Side-chain changes in a nanobody against a bacterial nucleotidyl transferase domain

The site on this bacterial polymerase nucleotidyl transferase domain-containing protein posed a mixed chemical problem. Aromatic and aliphatic side chains on its helices and strands lay beside charged, polar loops, so a binder had to cover greasy surface without stranding polar groups away from water. All structures and shifts in binding described here were computed, and none was confirmed by measurement.

Target sequence: MTDSKKHEVLVKKELTRILRVIRERYQPLKVILYGSTVTGQINEWSDIDLVVIKNTKRRFYDRIGEVVKLVKPRESLDVLVYTPEEYARLTKESWFVGEEVTKKGKVIYAV

Starting nanobody: QVQLVESGGGVVQPGRSLRLSCAASGFTINKHLTGWYRQAPGKQRELVASIAPDGLGKYYADSVKGRFTISRDNSKNTMYLQMNSLKPEDTAVYYCAKITYLGDSGENNVWGQGTQVTVSS

Modelled complex:
């Protein structure tokens, strides 16, 4: 098994674990996977890239810290947390959210 | 290959300004959380500033708020740190980073080689 293939297996296992923890302990409205893991073309440098939609009044960076403390990631994880209102606005105002997350991303959990 | 190359460090007098640059290759900076860390001699590396992929979420350490500004130029795949009103306490090696998450580990960041900033009279 190549190093790239071994990394792919680990990333898929980790994503499954992360999603379970997020669903059970964070209870978001939606989780969107974006980036290279959406295409399935995972290499040695691939991150798990998630956008989480959650009703919250916490500051942006406090939300990220909260999720990371719950998840305790074993692989590279980029996570961003938006409220539904922020997500709706950013889909229109941010090229990143509109293109990379909304258009190209894959919803992997929704209530 | 993910690479980050810092530039713009130097020796300056207190109260003056410097602008650091971080040229990225192997990834697109406006698709990832990125930022600047610094490490003074004998100290642990600390997060100074970060910018979210959306371009709107920005973080600054309390010690630099109001003096430092993080920004980026997506057409050049380059991130900047504008450092105004520099103090001797800002003396450190400054590193840009592709930040994988802000948790306790931080171990999966990709780092540049660093650029020295020295503030002395």
């Amino acid at each position: 098994m190549t190093d790239s293939k071994k990394h792919e297996v680990l990333v898929k296992k980790e994503l499954t674990r992360i999603l379970r923890v997020i669903r059970e302990r964070y209870q978001p409205l939606k989780v969107i996977l974006y980036g290279s893991t959406v295409t399935g073309q995972i290499n040695e440098w691939s991150d798990i890239d998630l956008v989480v939609i959650k009703n919250t009044k916490r500051r942006f960076y406090d939300r990220i810290g909260e999720v990371v403390k719950l998840v305790k990631p074993r692989e590279s994880l980029d996570v961003l947390v938006y409220t539904p209102e922020e997500y709706a606005r950013l889909t229109k105002e941010s090229w990143f959210v509109g293109e990379e997350v909304t258009k190209k991303g894959k919803v992997i959990y929704a209530v | 290959q993910v690479q980050l190359v810092e530039s713009g460090g130097g020796v300056v007098q207190p109260g003056r300004s410097l602008r650091l640059s971080c040229a990225a290759s192997g990834f697109t900076i406006n698709k990832h959380l990125t930022g600047w860390y610094r490490q003074a001699p004998g100290k642990q590396r600390e997060l100074v500033a970060s910018i979210a992929p959306d371009g709107l979420g920005k973080y600054y350490a309390d010690s630099v708020k109001g003096r430092f500004t993080i920004s980026r130029d997506n057409s050049k795949n380059t991130m900047y740190l504008q450092m105004n009103s520099l103090k001797p306490e800002d003396t450190a090696v400054y590193y840009c980073a592709k930040i994988t998450y802000l948790g306790d580990s931080g171990e999966n960041n990709v780092w540049g080689q660093g650029t020295q900033v020295t503030v002395s009279s």

Numbering runs sequentially along each chain and follows no antibody scheme. Each design was made from, and compared with, the best so far, called the parent.

The first design put phenylalanine in place of Leu56, a CDR2 residue that rested against target Leu90. Predicted affinity improved, and this became the parent. The ring kept Leu90 and reached target Glu93, while binder Asp54 gained a backbone hydrogen bond with target Ser94. The larger side chain probably covered more of that helix.

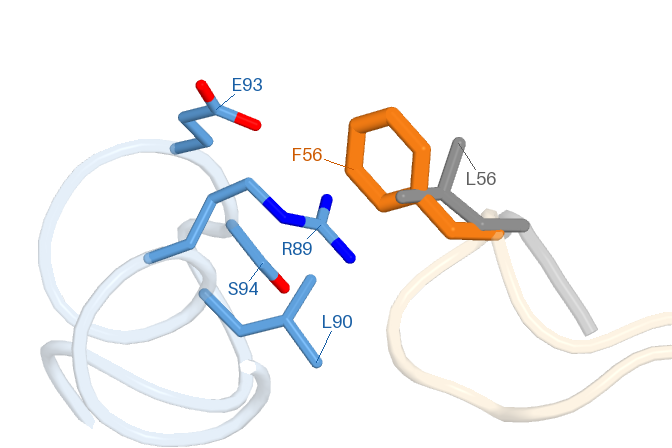
Phenylalanine in place of Leu56 near target Leu90, Glu93 and Ser94, with the old side chain gray, the new one orange and the target blue. Throughout, dashed lines are the polar contacts of just the one model drawn; the text follows the consensus of the predictions, so the two can differ.

Next came lysine in place of Asp54 and, in CDR3, isoleucine in place of Leu102. The aspartate had hydrogen-bonded to target Tyr82 and touched Leu90, besides its link to Ser94; the leucine had met target Pro73. The variant showed much poorer predicted binding and could not be placed reliably. Reversing the charge at 54 was a plausible cause, though the two changes were not separated.

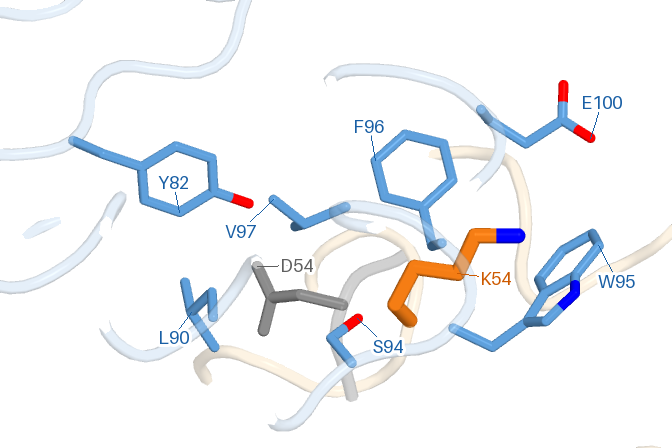
Lysine in place of Asp54, overlaid on the parent's pose near target Tyr82, Leu90 and Ser94.

Isoleucine in place of Gly103 altered a CDR3 position with no lasting target contact. This design was expected to bind more tightly than the parent and was carried forward. Ile103 lay against target Lys72 and Pro73 and made a main-chain hydrogen bond with the proline, which presumably fastened the two loops together.

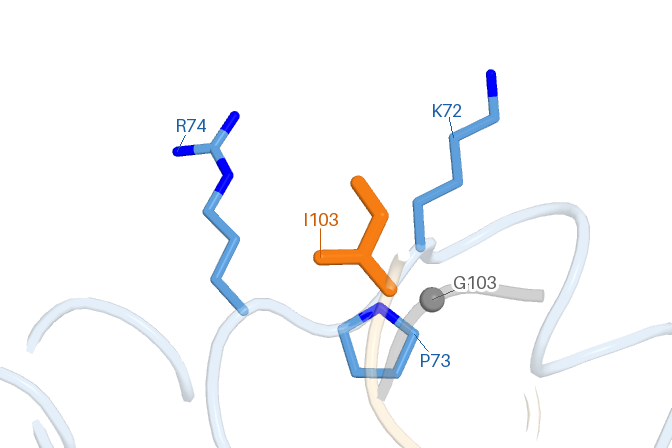
Isoleucine in place of Gly103, beside target Lys72, Pro73 and Arg74.

Serine in place of Asp54 was paired with phenylalanine in place of Leu102. In this parent the aspartate still engaged target Tyr82, Leu90 and Ser94, while the leucine lay along target Arg74 and Glu75. Under these changes, modelled binding was far worse, with no dependable arrangement of the complex. Serine may have been too short to stand in for the carboxylate, but the ring at 102 could also have contributed.

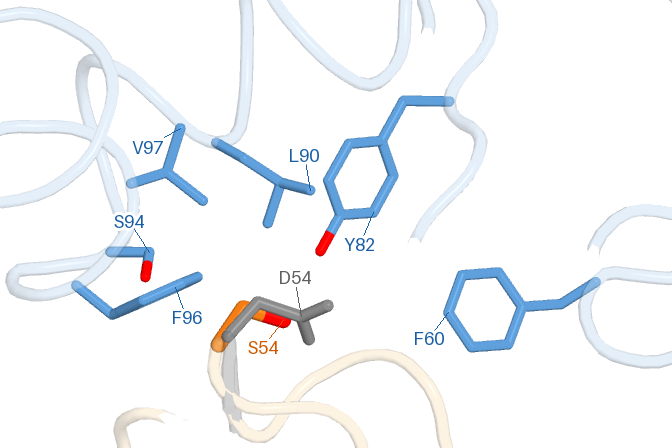
Serine in place of Asp54, near target Tyr82, Leu90 and Ser94.

Another design had methionine in place of both Asp54, the partner of target Tyr82, and Phe56, which covered target Leu90, Glu93 and Ser94. Introducing the pair brought a steep decline in predicted binding. No trustworthy geometry emerged. Trading a hydrogen-bonding group and a rigid ring for two flexible chains probably cost both polar and shape complementarity.

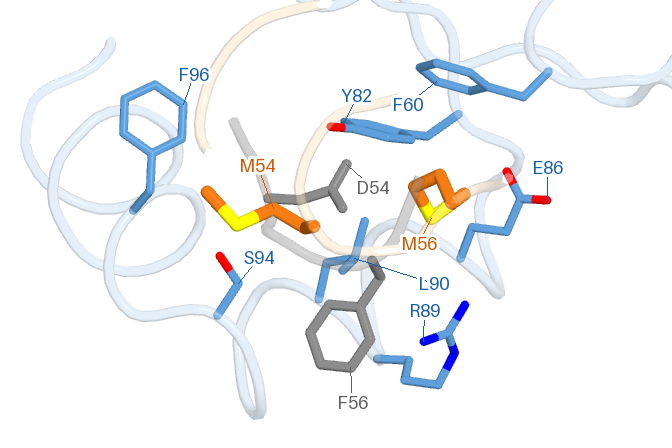
Methionines in place of Asp54 and Phe56, near target Tyr82, Leu90 and Ser94.

Asparagine in place of Gly57 in CDR2 came with serine in place of Thr100 in CDR3. The glycine had a backbone hydrogen bond with target Tyr61, and the threonine only grazed target Asp47, Ser76, Leu77 and Asp78. Computed affinity rose greatly, and both changes were kept. Asn57 preserved the Tyr61 bond and added contact with target Phe60, Ser100 hydrogen-bonded to target Ser76, and binder Ala52 gained a backbone bond with Tyr61. Fuller packing in CDR2, a better-oriented hydroxyl in CDR3, or both could have been responsible.

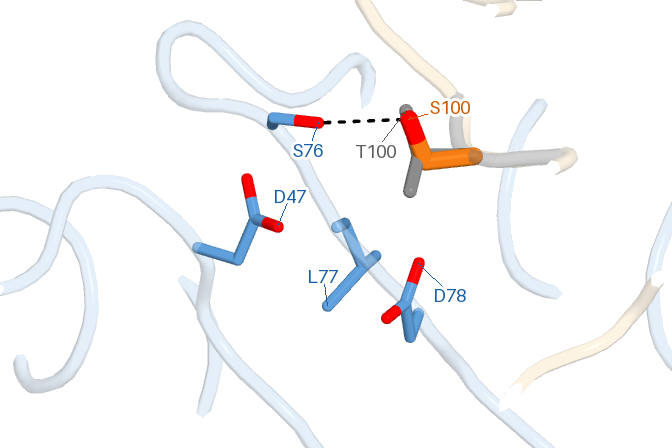
Serine in place of Thr100, among target Asp47, Ser76, Leu77 and Asp78.

Proline then went in place of Asn57, which sat against target Phe60 and bonded to Tyr61. The variant showed much weaker binding in the prediction. Proline touched both rings and retained the backbone bond, but binder Asp54 lost its Ser94 bond and its packing against Tyr82, and binder Phe56 left Glu93. The constrained backbone seemed to have shifted its neighbours on the target.

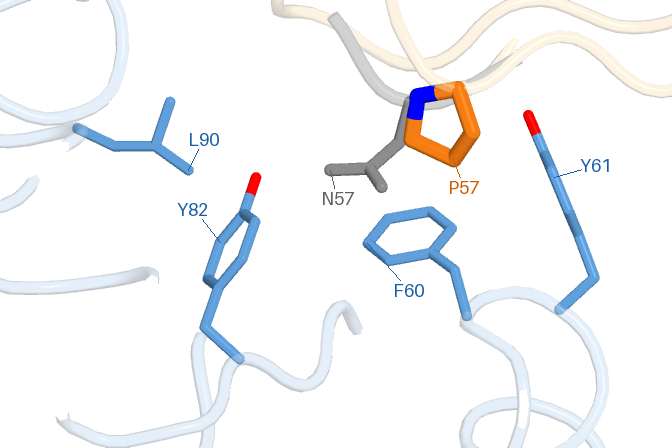
Proline in place of Asn57, near target Phe60, Tyr61 and Tyr82.

Two CDR3 changes followed, glycine in place of Ile103 and histidine in place of Asn108. The isoleucine had contacted target Lys72 and Pro73, and the asparagine had hydrogen-bonded to target Ser76. The design was predicted to bind more tightly and became the parent. Gly103 kept the main-chain bond to Pro73, binder Asp104 took up contact with Lys72, and His108 merely brushed Ser76. The isoleucine side chain was apparently dispensable here, but the contacts did not explain the gain.

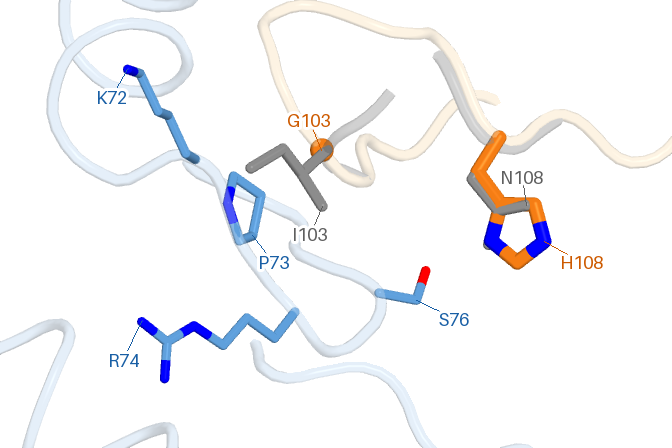
Glycine in place of Ile103 and histidine in place of Asn108, with target Lys72, Pro73 and Ser76.

Phenylalanine in place of Asp54 was a single change at the residue that linked target Tyr82, Leu90 and Ser94. With it, computed binding was far worse, and the nanobody found no convincing position. Here the loss belonged to position 54 alone, probably because a bulky ring could neither accept the tyrosine's hydrogen bond nor fit the aspartate's space.

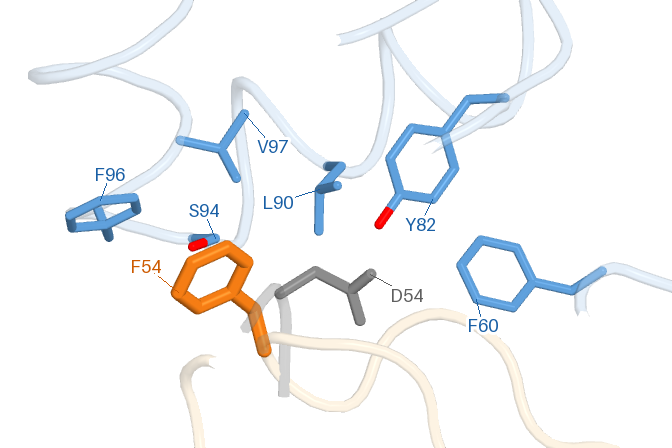
Phenylalanine in place of Asp54, near target Tyr82, Leu90 and Phe96.

Tyrosine in place of Asp54 was combined with glycine in place of Asn57. The old side chains had met target Tyr82 and Leu90, and target Phe60, respectively. These changes produced a large drop in predicted binding and left the geometry uncertain. A hydroxyl on so large a ring seemed no substitute for the compact carboxylate, although removing the asparagine may have added to the loss.

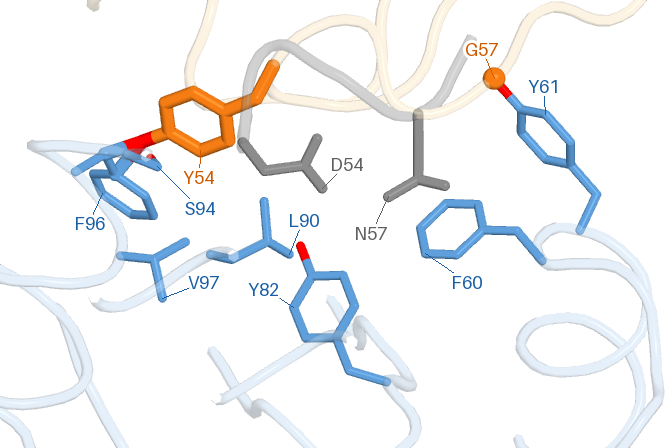
Tyrosine in place of Asp54 and glycine in place of Asn57, with target Phe60, Tyr61 and Tyr82.

Methionine in place of Ala52 in CDR2 accompanied serine in place of Leu102. The alanine had touched target Phe60 and bonded to Tyr61; the leucine had lain along target Arg74 and Glu75. Predicted affinity fell far below the parent's. Met52 reached target Phe60, Tyr61 and Ile64, and Ser102 bonded to the backbone of target Pro73, but binder Leu33 lost its packing on Tyr61 and Asn57 its bond to it. Methionine may have crowded that tyrosine, while serine gave up the leucine's nonpolar surface.

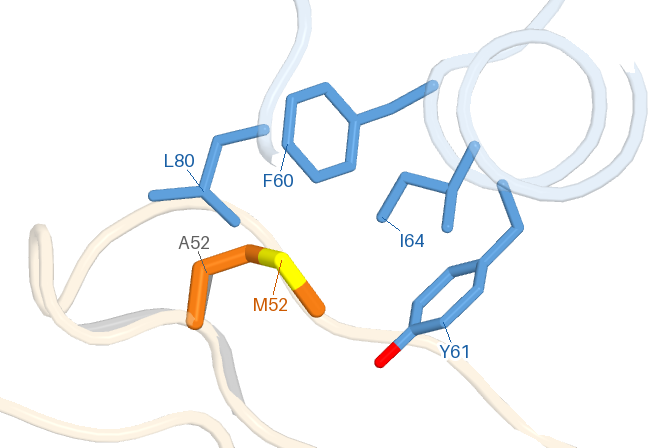
Methionine in place of Ala52, beside target Phe60, Tyr61 and Ile64.

Glutamate in place of Asp54, the partner of target Tyr82, came with proline in place of Lys58, a CDR2 residue that skimmed target Tyr61. The variant showed much poorer modelled binding. Glu54 still held Tyr82 and Leu90, Pro58 still skimmed Tyr61, and binder His108 settled against target Ser76, but position 54 lost its bond to target Ser94 and Phe56 its contact there. Either the longer acid or the stiffer backbone could have distorted the loop.

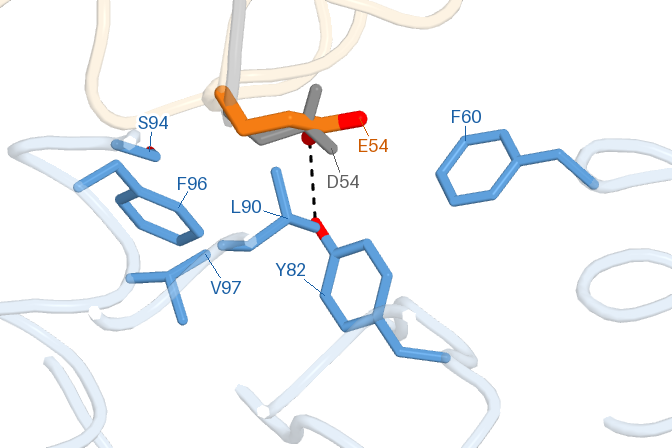
Glutamate in place of Asp54, near target Tyr82, Leu90 and Ser94.

Threonine in place of Lys58 changed only that glancing neighbour of target Tyr61. This design was expected to bind less tightly than the parent. Threonine made the same marginal contact, so the interface offered no clear explanation.

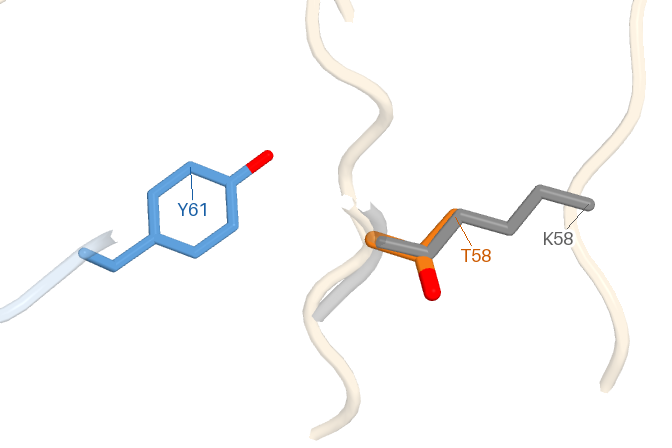
Threonine in place of Lys58, beside target Tyr61.

Leucine in place of Pro53 was joined by tyrosine in place of Leu102. The CDR2 proline had nestled against target Leu80 and Phe96, and Leu102 against target Arg74 and Glu75. Under this pair, predicted binding was far worse. Both new residues kept those partners, and Leu53 added target Tyr34. However, binder Asn30 and Lys31 came off target Trp95, and binder Ser100 traded target Ser76 for Asp47 and Asp78. The extra bulk may have reseated the nanobody.

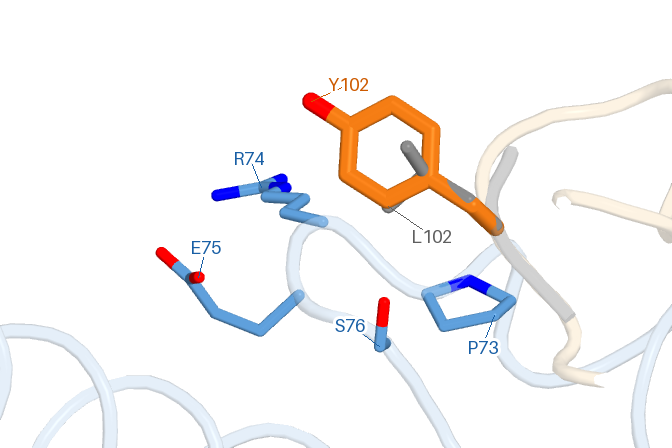
Tyrosine in place of Leu102, alongside target Pro73, Arg74 and Glu75.

Glutamine in place of Asn57 lengthened by one methylene the residue touching target Phe60 and Tyr61. The result was a sharp decline in computed binding. Both local contacts survived, yet over in CDR3, Gly103 lost its bond to target Pro73 and Asp104 parted from target Lys72. The longer amide perhaps tilted the binder, though nothing local accounted for the loss.

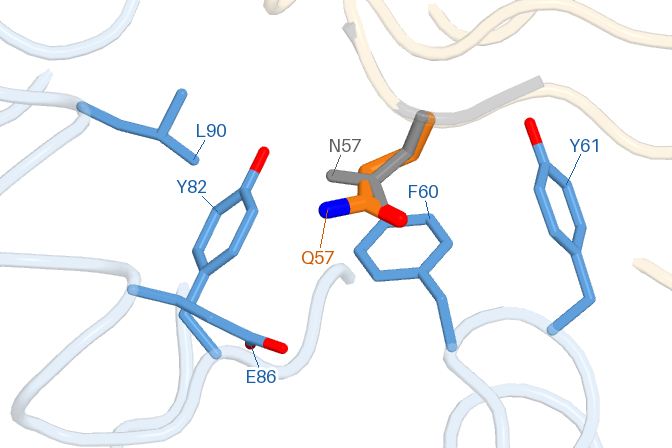
Glutamine in place of Asn57, near target Phe60, Tyr61 and Tyr82.

Isoleucine went in place of both Leu33, a CDR1 residue resting on target Tyr61, and Asn57, which engaged that tyrosine and target Phe60. Modelled affinity was greatly diminished. Ile33 touched target Tyr61 and Leu80, and Ile57 touched target Phe60 and Tyr82, but the backbone bond from 57 to Tyr61 disappeared and binder Asn30 left target Trp95. Branching close to the backbone may have fitted poorly at either position.

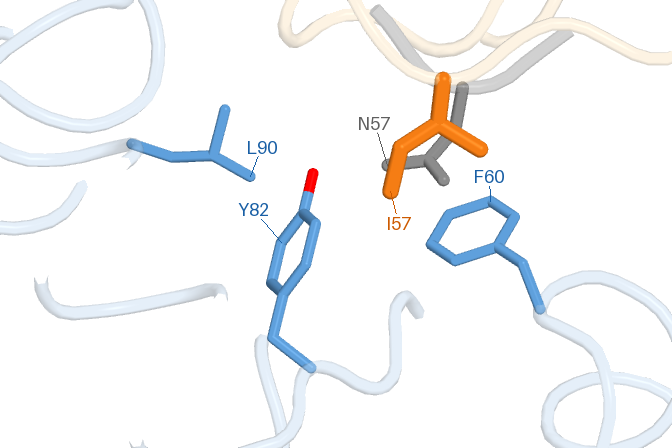
Isoleucine in place of Asn57, with target Phe60, Tyr82 and Leu90.

Proline in place of Asn57 was also tried in the parent carrying Gly103 and His108, where the asparagine still met target Phe60 and Tyr61. The variant showed far poorer predicted binding. Pro57 made no persistent contact, and binder Ala52, Asp54 and Phe56 lost their links to target Tyr61, Ser94 and Glu93, respectively. A new salt bridge from binder Lys98 to target Asp78 apparently could not offset the disturbance of CDR2.

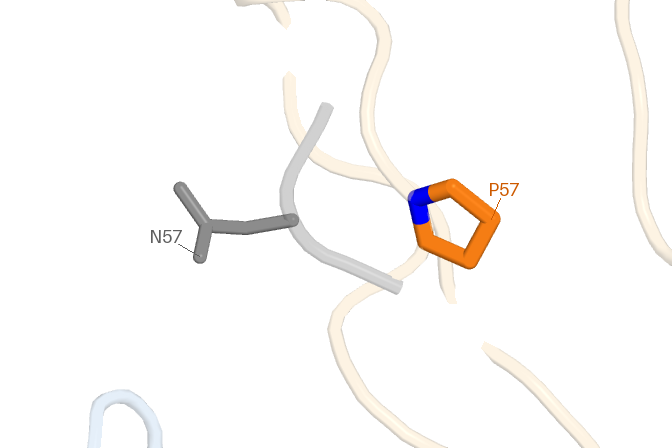
Proline in place of Asn57, with the parent nanobody overlaid on the variant's pose.

The best design overall was the eighth, predicted to bind far better than the start, with a confidently modelled interface. It carried Phe56, Asn57, Ser100 and His108, and position 103 had returned to glycine.

Its sequence: QVQLVESGGGVVQPGRSLRLSCAASGFTINKHLTGWYRQAPGKQRELVASIAPDGFNKYYADSVKGRFTISRDNSKNTMYLQMNSLKPEDTAVYYCAKISYLGDSGEHNVWGQGTQVTVSS

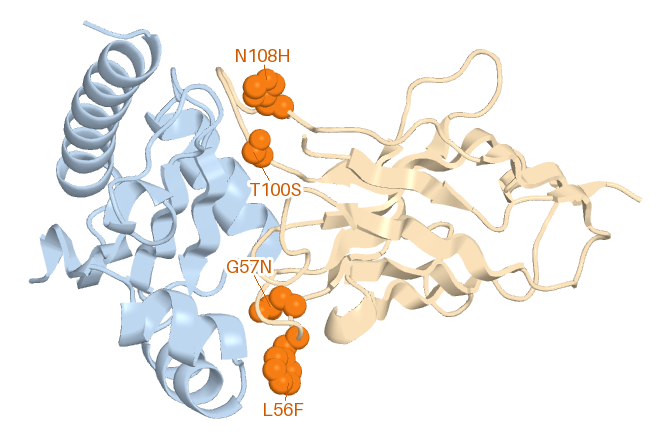
The whole final complex, with the target pale blue, the binder pale orange and side chains that differ from the start as orange spheres.

The predictions favored a binder whose CDR2 fitted closely into the target's aromatic surface. That meant a small Ala52 against target Phe60, Pro53 against target Leu80 and Phe96, a short acid at 54 bonding to target Tyr82, an aromatic ring at 56 over target Leu90 and Glu93, and a short amide at 57. Binder Leu33, Ser50 and Tyr59 helped enclose target Tyr61. Elsewhere, the favored design paired binder Lys31 and Lys98 with target Glu100 and Asp47, offered a small hydroxyl at 100 to target Ser76, and laid Tyr101 on target Ile64 and Val68, with main-chain bonds from CDR3 to target Leu77 and Pro73.

The predictions disfavored every design that replaced Asp54 or Asn57, as well as threonine at 58. Designs with more bulk at 52 or 53, or without Leu102, also fared badly, although those changes never came alone. Above all, the models argued against gaining a local contact at the expense of hydrogen bonds and packing elsewhere in the interface.